User: The target is restriction endonuclease subunit S from Bacillota.

Target sequence: MKKVKLGEVCEILNGFAFKSLLYVNEGIRIIRITNVQKGYIEDSDPKYYPIEYRNSIEKYILKENDLLMSLTGNVGRVGLISKTMLPAALNQRVACLRTIDSLISKEYVFQFLNSDLFEQSAIRSSNGVAQKNLSTDWLKKVEITYPSVEQQKLITSTLNLIERLICCRKEQNKKLNELAKSRYFEEVVA

Starting minibinder sequence: NRRRRRRRQIARRIRELLRAIGELATMISSPRDRREVNRFARLLRRQARAIDDFGDGDDDDDDELEILYFELDQILFELEAFLFRYFLRRFRRR

The predicted pose of the binder on its target:
């Protein structure tokens, strides 16, 4: 297991302060803090910037599976942006983390950052009375331990299996409840 | 029947998880922590068998199935917490 600061193995990018007066109905999607949820990126109520601004905001343009973190509101929550949301750009209150070391995978960093332990640490470390705000300087200093890339894959795949099993059970319980209601209604009403 | 198919799907996914845990256990050098992972594996194996066998008898009870699922949920949350503590939080020496 190697121990490093997150800023040594990830480039941490800040977003751009987009002007809402320039929002349009299609173009470059703006990823805002409300889009970053716990473990996923929400695509409701999309906002767009005109495509002619592409060159002026080039360094904020996102790539498929970029790891995004909310720095305000739901402080420390993370998700991976899907290809279906591209082209997209990073808002100033959202950070993007890109691995710069071939010995640490983005998926492993995502699982580390998606933990309840990390989220609670981010909340405790955030500042602000009315709205909490997380420093990217603090984020760069967060310590992370990691094994070989092969071992990282085994850890991340195991955690993914746990999450899929939880989701599968919840979905089956939802269907069971729906079937019970439907059968009762048919037997009582008919 | 759909209820039986759902139970078998859950049990199959538990067995997938058990195989992954078996590989992951080879990365654990601490005898104490390896015993804990093996404890989770035994618990999950019992849950998979109990869920698979549920509903094969005439007297099976939905309340018993809910207990099995509740126990499974507790095992999964504890296992996830353990894996995070062992692999993803271990950035400090003691």
């Amino acid at each position: 297991m190697k121990k490093v600061k997150l800023g040594e193995v990830c480039e941490i990018l800040n977003g751009f302060a987009f002007k809402s007066l320039l929002y349009v109905n299609e173009g470059i999607r703006i990823i805002r803090i409300t889009n970053v949820q716990k473990g996923y990126i929400e695509d409701s109520d999309p906002k767009y910037y005109p495509i002619e601004y592409r060159n002026s905001i080039e360094k904020y343009i996102l790539k498929e599976n970029d790891l995004l973190m909310s720095l305000t509101g739901n402080v420390g929550r993370v998700g991976l942006i899907s290809k279906t949301m591209l082209p997209a750009a990073l808002n100033q209150r959202v950070a993007c983390l890109r691995t710069i070391d071939s010995l640490i995978s983005k998926e492993y960093v995502f699982q580390f950052l998606n933990s309840d332990l990390f989220e609670q640490s981010a909340i405790r470390s955030s500042n602000g009375v009315a709205q909490k705000n997380l420093s990217t300087d603090w984020l760069k200093k967060v310590e992370i331990t990691y094994p070989s890339v092969e071992q990282q894959k085994l850890i991340t795949s195991t955690l993914n299996l746990i999450e899929r099993l939880i989701c599968c059970r919840k979905e089956q319980n939802k269907k069971l409840n729906e079937l019970a209601k439907s059968r009762y209604f048919e037997e009582v009403v008919a | 029947n759909r209820r039986r198919r759902r139970r078998r799907q859950i049990a199959r996914r538990i067995r997938e998880l058990l195989r992954a845990i078996g590989e992951l256990a080879t990365m654990i050098s601490s005898p104490r922590d390896r015993r804990e992972v093996n404890r989770f594996a035994r618990l999950l194996r019992r849950q998979a068998r109990a869920i698979d066998d549920f509903g094969d008898g005439d007297d099976d009870d939905d309340d018993e199935l809910e207990i099995l699922y509740f126990e499974l949920d507790q095992i999964l949350f504890e296992l996830e917490a353990f894996l995070f503590r062992y692999f993803l939080r271990r950035f400090r020496r003691r």

Model: All structures and outcomes here come from computational prediction, not from an assay.

User: Is the binder variant Phe87Met a predicted improvement or a regression?

Model: Neither; it performs on par with the starting sequence. Methionine keeps the contact with target Ile155, adds packing against Tyr108, Gln111 and Phe112, and trades a backbone hydrogen bond to Tyr108 for one to Thr145. The pose shifts and binder Ala20 and Leu24 lose contacts, perhaps offsetting the gains.

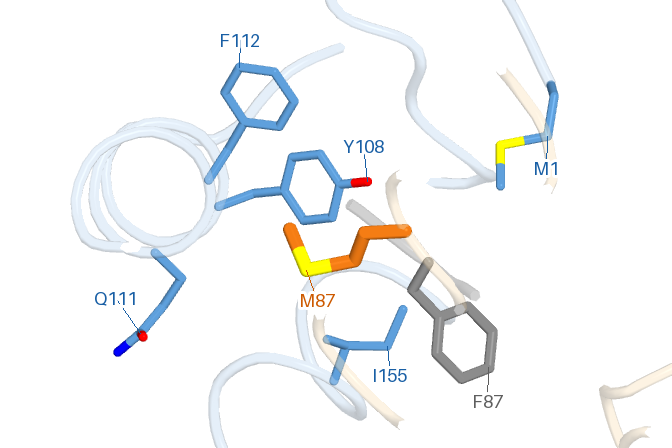
Phe87Met, old side chain gray and new orange, with target residues including Tyr108, Phe112 and Ile155 in blue. Throughout, dashed lines are the polar contacts of just the one model drawn; the description keeps to bonds found in a majority of the models.

User: Would Leu72Ile strengthen the modelled grip?

Model: No, predicted binding stays roughly where it was. Leucine rests against target Arg169, while isoleucine finds no lasting partner, so this contact seems dispensable.

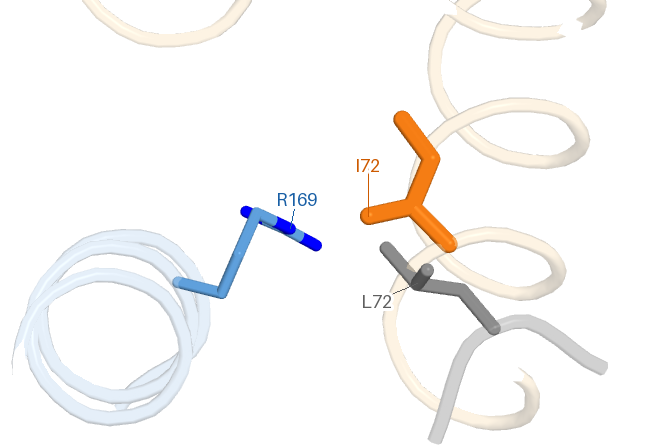
Leu72Ile beside target Arg169.

User: What is the computed effect of Gln9Arg+Arg89Phe?

Model: None. Binder position 9 only grazes target Cys168 either way. In the binder's tail, Phe89 keeps target Leu117 and adds Phe112, Ser115 and Phe118, but this wider, mostly nonpolar contact brings no evident benefit.

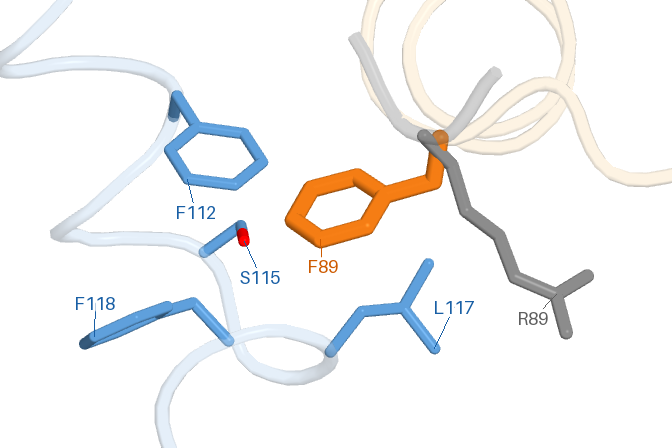
Arg89Phe with target Phe112, Ser115, Leu117 and Phe118.

User: Does Leu83Phe+Phe87His push predicted affinity up or down?

Model: Down. Phe83 spreads from target Leu159 onto Thr158 and Ile162, while His87 hydrogen-bonds to target Tyr108 but leaves Ile155. Binder Leu24, Phe84 and Leu88 also lose contacts. Either extra bulk at 83 or polarity at 87 could be responsible.

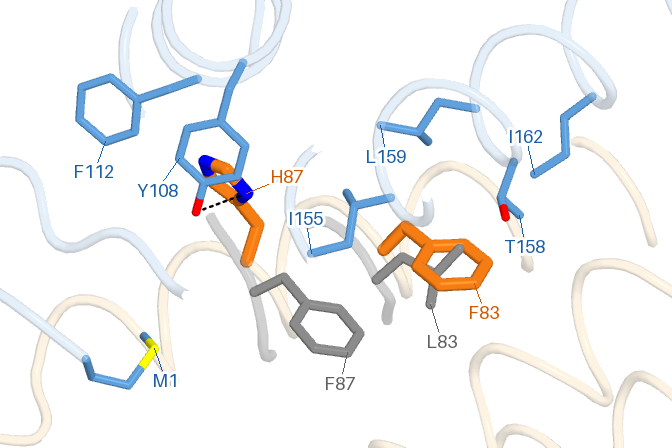
Leu83Phe+Phe87His with target Tyr108, Ile155, Leu159 and Ile162.

User: Does Phe84Gln come out as an improvement or a regression?

Model: A predicted improvement, and this variant becomes the parent sequence. Phenylalanine touches target Ser115 and Leu159; glutamine keeps only Ser115. An amide may suit that polar loop residue better than a ring does, though the contacts alone don't explain the gain.

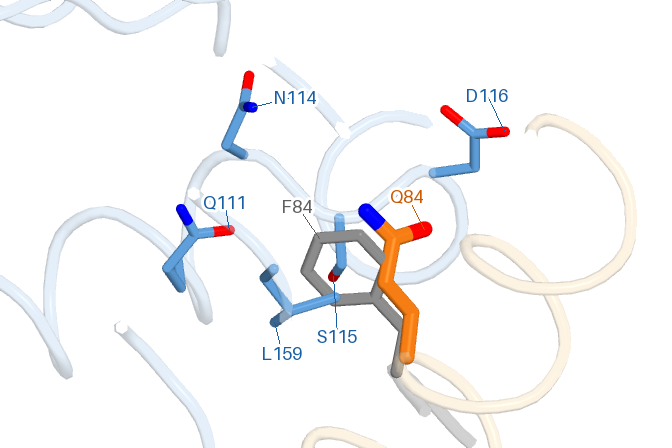
Phe84Gln with target Ser115, Asp116 and Leu159.

User: Would Glu23Arg be expected to tighten binding?

Model: No, it stays about level. Both side chains lie against target Leu154, probably through their hydrocarbon stems, which would explain why reversing the charge matters little.

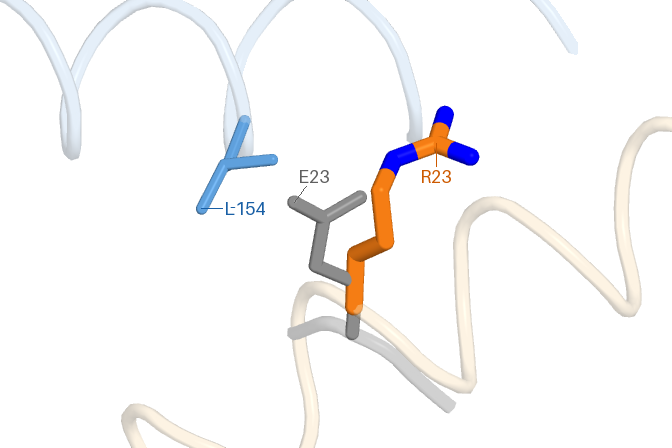
Glu23Arg beside target Leu154.

User: Describe the predicted consequence of Glu16Arg.

Model: None. Arginine settles against target Leu161, which glutamate only brushes in the parent sequence, but that closer contact is not enough alone.

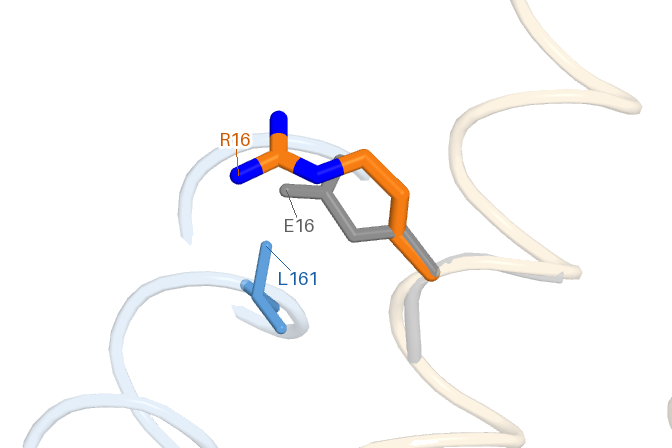
Glu16Arg beside target Leu161.

User: Which way does Leu76Phe+Arg90Phe move computed affinity?

Model: Neither direction, it seems. Phe76 retains target Leu165 and Ile166 but gives up Ile162. Phe90 reaches target Phe118, Ser121 and Val142, whereas arginine has no stable partner. The mutations may cancel, or each may matter little.

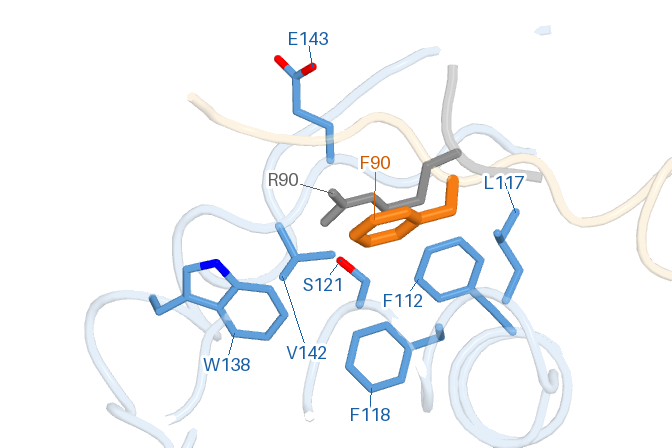
Arg90Phe with target Phe118, Ser121 and Val142.

User: Is Leu83Trp an improvement or a regression over the parent sequence?

Model: A large predicted regression. Tryptophan keeps leucine's contact with target Leu159 and adds Thr158, but binder Met27, Leu76 and Leu88 lose target Ile155, Ile162 and Tyr108, respectively. The bulky ring probably disrupts the close fit of the surrounding helices.

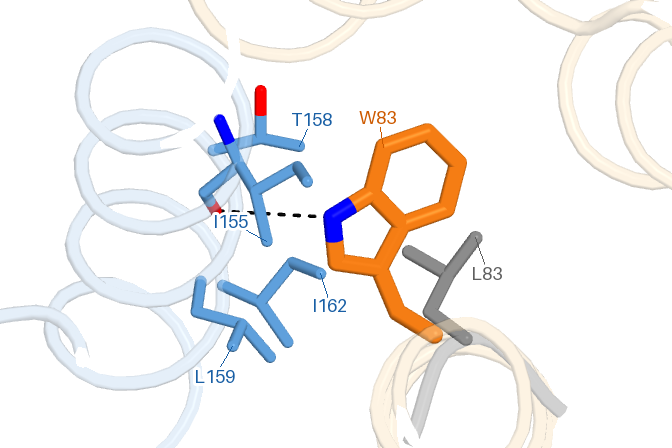
Leu83Trp with target Ile155, Thr158, Leu159 and Ile162.

User: Would Leu79Phe give a firmer predicted hold?

Model: No, it is about the same. Both residues meet target Ile162, so the ring appears to be tolerated without reaching anything new.

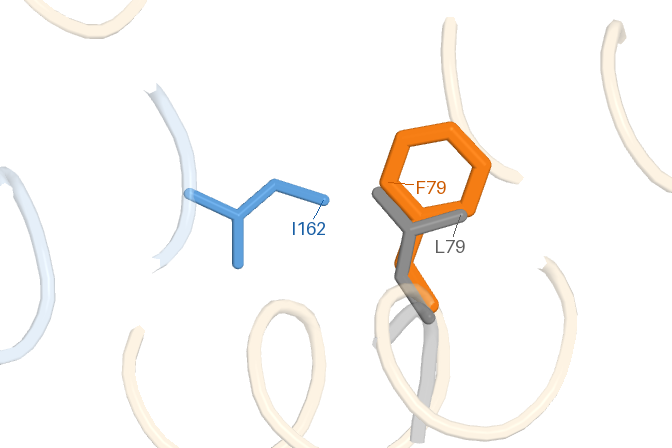
Leu79Phe beside target Ile162.

User: What verdict sums up the modelled effect of Ile21Gln+Asp73Trp?

Model: Decline. Trp73 lies against target Ile166 and Arg169 but sacrifices aspartate's salt bridge to that arginine, although binder Glu66 forms one instead. Position 21 hardly reaches target Thr158 either way, yet glutamine could disturb the binder's own packing. Neither mutation can be singled out.

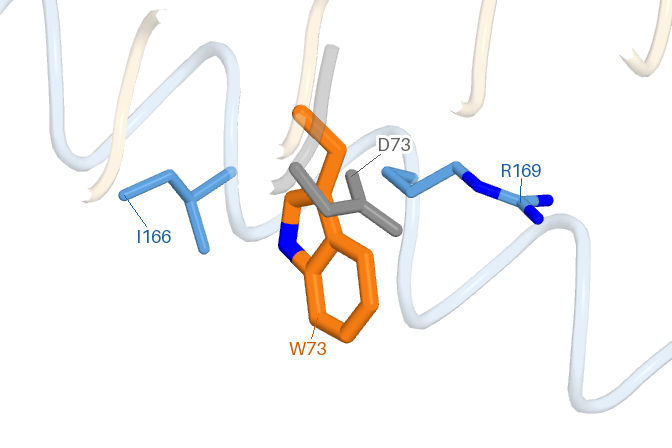
Asp73Trp with target Ile166 and Arg169.

User: Does Glu16Arg+Leu88Phe send expected affinity up or down?

Model: Up, and both mutations join the parent sequence. Phe88 preserves leucine's contacts with target Tyr108, Gln111 and Phe112 and extends to Leu159, while Arg16 leans on target Leu161. Since Glu16Arg alone is neutral, Leu88Phe probably drives the gain by filling this aromatic, hydrophobic patch more completely.

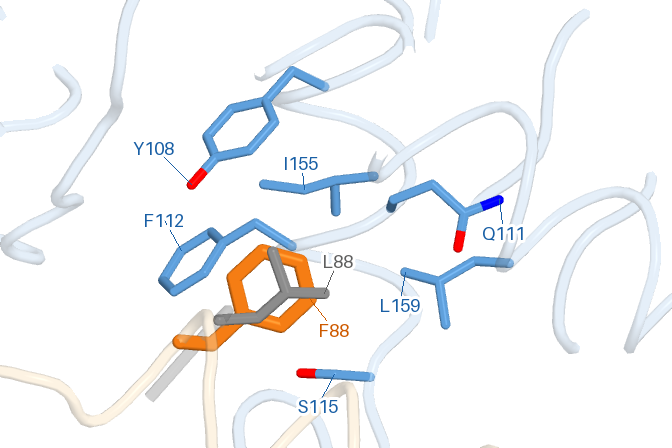
Leu88Phe with target Tyr108, Gln111, Phe112 and Leu159.

User: Is Arg90Glu a computed improvement or a regression?

Model: Neither; it matches the parent sequence. Both residues merely skim target Thr145, so charge at this tail position seems unimportant.

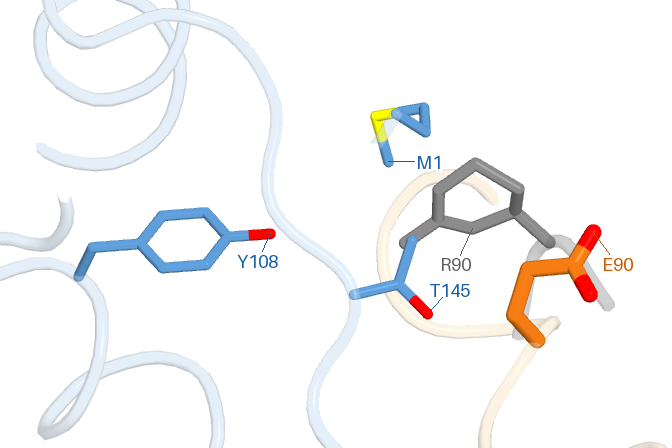
Arg90Glu with target Met1, Tyr108 and Thr145.

User: Would Arg6Leu strengthen the predicted grip?

Model: No, it hardly changes. Leucine removes a positive charge near target Lys175 and contacts Gln172 and Leu176. That looks chemically favorable, but the site may be too peripheral to matter.

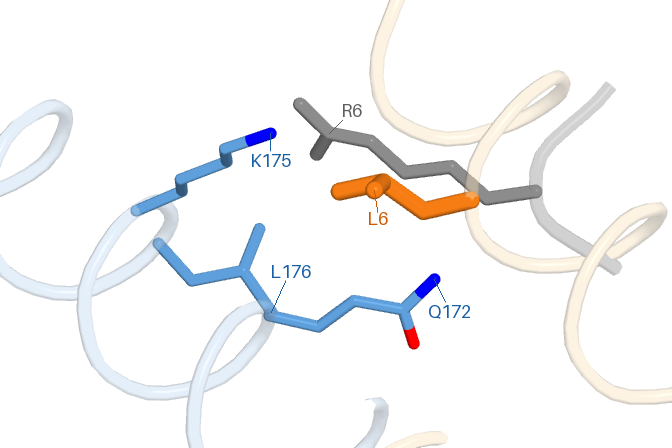
Arg6Leu with target Gln172, Lys175 and Leu176.

User: Give a verdict on the predicted consequence of Leu83Phe+Phe88Tyr.

Model: Decline. Phe83 leaves target Leu159 for Thr158 and Ile162, and binder Leu76 loses its contact with Ile162. Tyr88 keeps all of phenylalanine's partners. Crowding at 83 would fit the earlier variants there, although a cost from tyrosine's hydroxyl cannot be excluded.

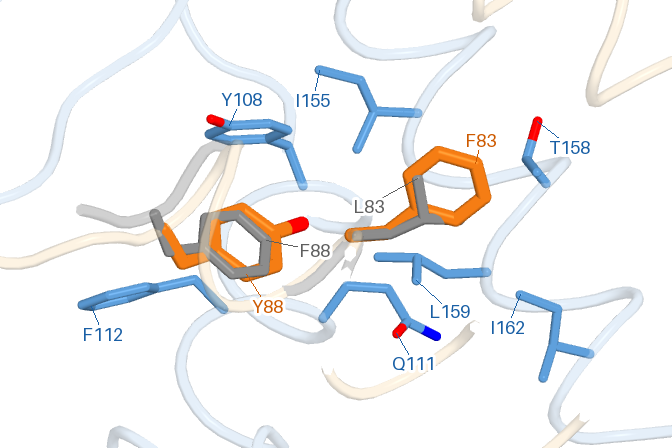
Leu83Phe+Phe88Tyr with target Tyr108, Phe112, Leu159 and Ile162.

User: Does Phe87Leu+Phe88Lys raise or lower modelled affinity?

Model: It lowers it sharply. Leu87 still meets target Ile155 and adds Tyr108, but Lys88 abandons target Tyr108, Gln111, Phe112 and Leu159 for Leu117. Burying a charge in that patch would be costly, making lysine the likelier cause, though its effect is not isolated.

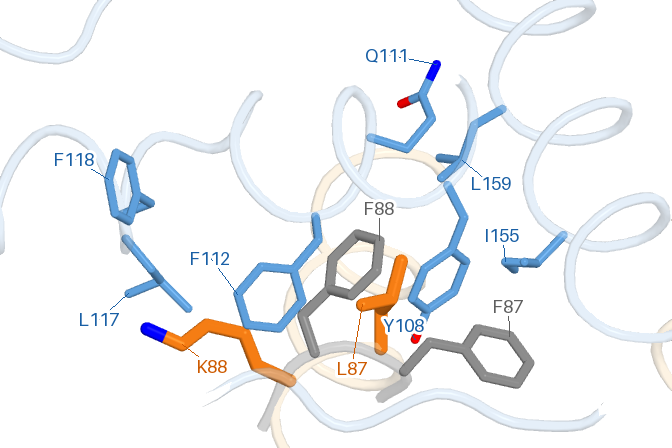
Phe87Leu+Phe88Lys with target Tyr108, Phe112, Leu117 and Ile155.

User: Is Arg13Leu+Ala20Ser an improvement or a regression?

Model: Neither; predicted binding is on par. Leu13 keeps target Leu165 and exchanges Cys168 for Arg164. Ser20 sits on target Thr158 as alanine does and adds a hydrogen bond, which may merely replace one to water.

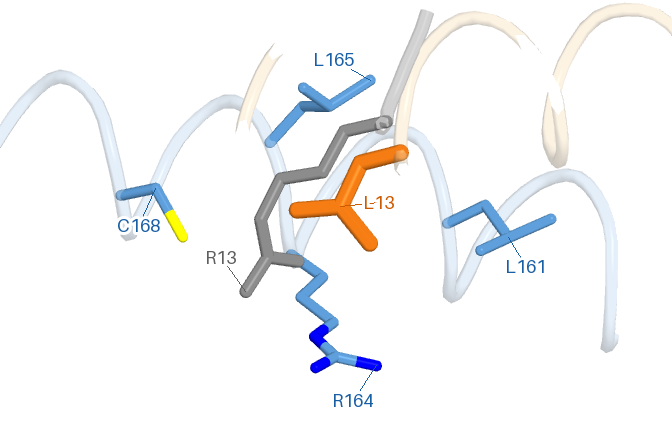
Arg13Leu with target Leu161, Arg164, Leu165 and Cys168.

User: Which design is best overall?

Model: The one carrying Glu16Arg+Phe84Gln+Leu88Phe. It is predicted to bind far better than the starting sequence, with a confidently modelled interface.

Final sequence: NRRRRRRRQIARRIRRLLRAIGELATMISSPRDRREVNRFARLLRRQARAIDDFGDGDDDDDDELEILYFELDQILFELEAFLQRYFFRRFRRR

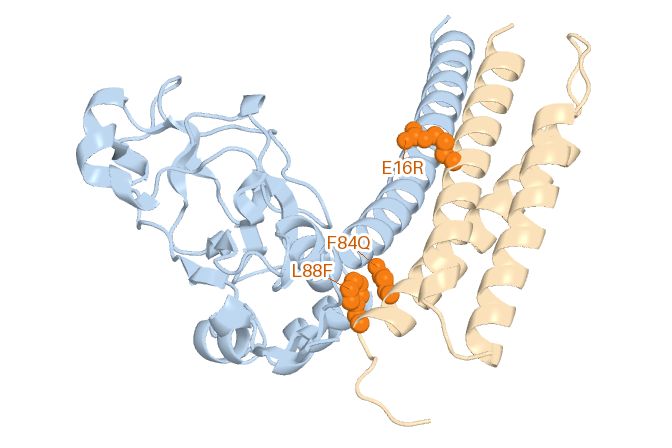
The final complex, target pale blue and binder pale orange, with binder Arg16, Gln84 and Phe88 as orange spheres.

User: What does this target want from a binder?

Model: The predictions favor a hydrophobic face along the target helix bearing Leu154, Ile155, Leu159, Ile162 and Leu165, supplied by binder Leu17, Leu24, Met27, Leu76, Leu79, Leu83 and Phe87. At binder position 88, they favor phenylalanine, which spans target Tyr108, Phe112 and Leu159.

Polar residues appear to suit the borders. In the final model, binder Gln84 touches target Ser115 and hydrogen-bonds to the Asp116 backbone, while binder Asp73 pairs with target Arg169 and is probably worth keeping.

The predictions argue for keeping leucine at 83, since every variant with an aromatic residue there fares worse. Lysine at 88 also looks best avoided, though that evidence comes from a double mutation. Extra hydrophobic contacts at binder positions 6, 89 and 90, or charge reversals at 23 and 90, bring no clear predicted gain.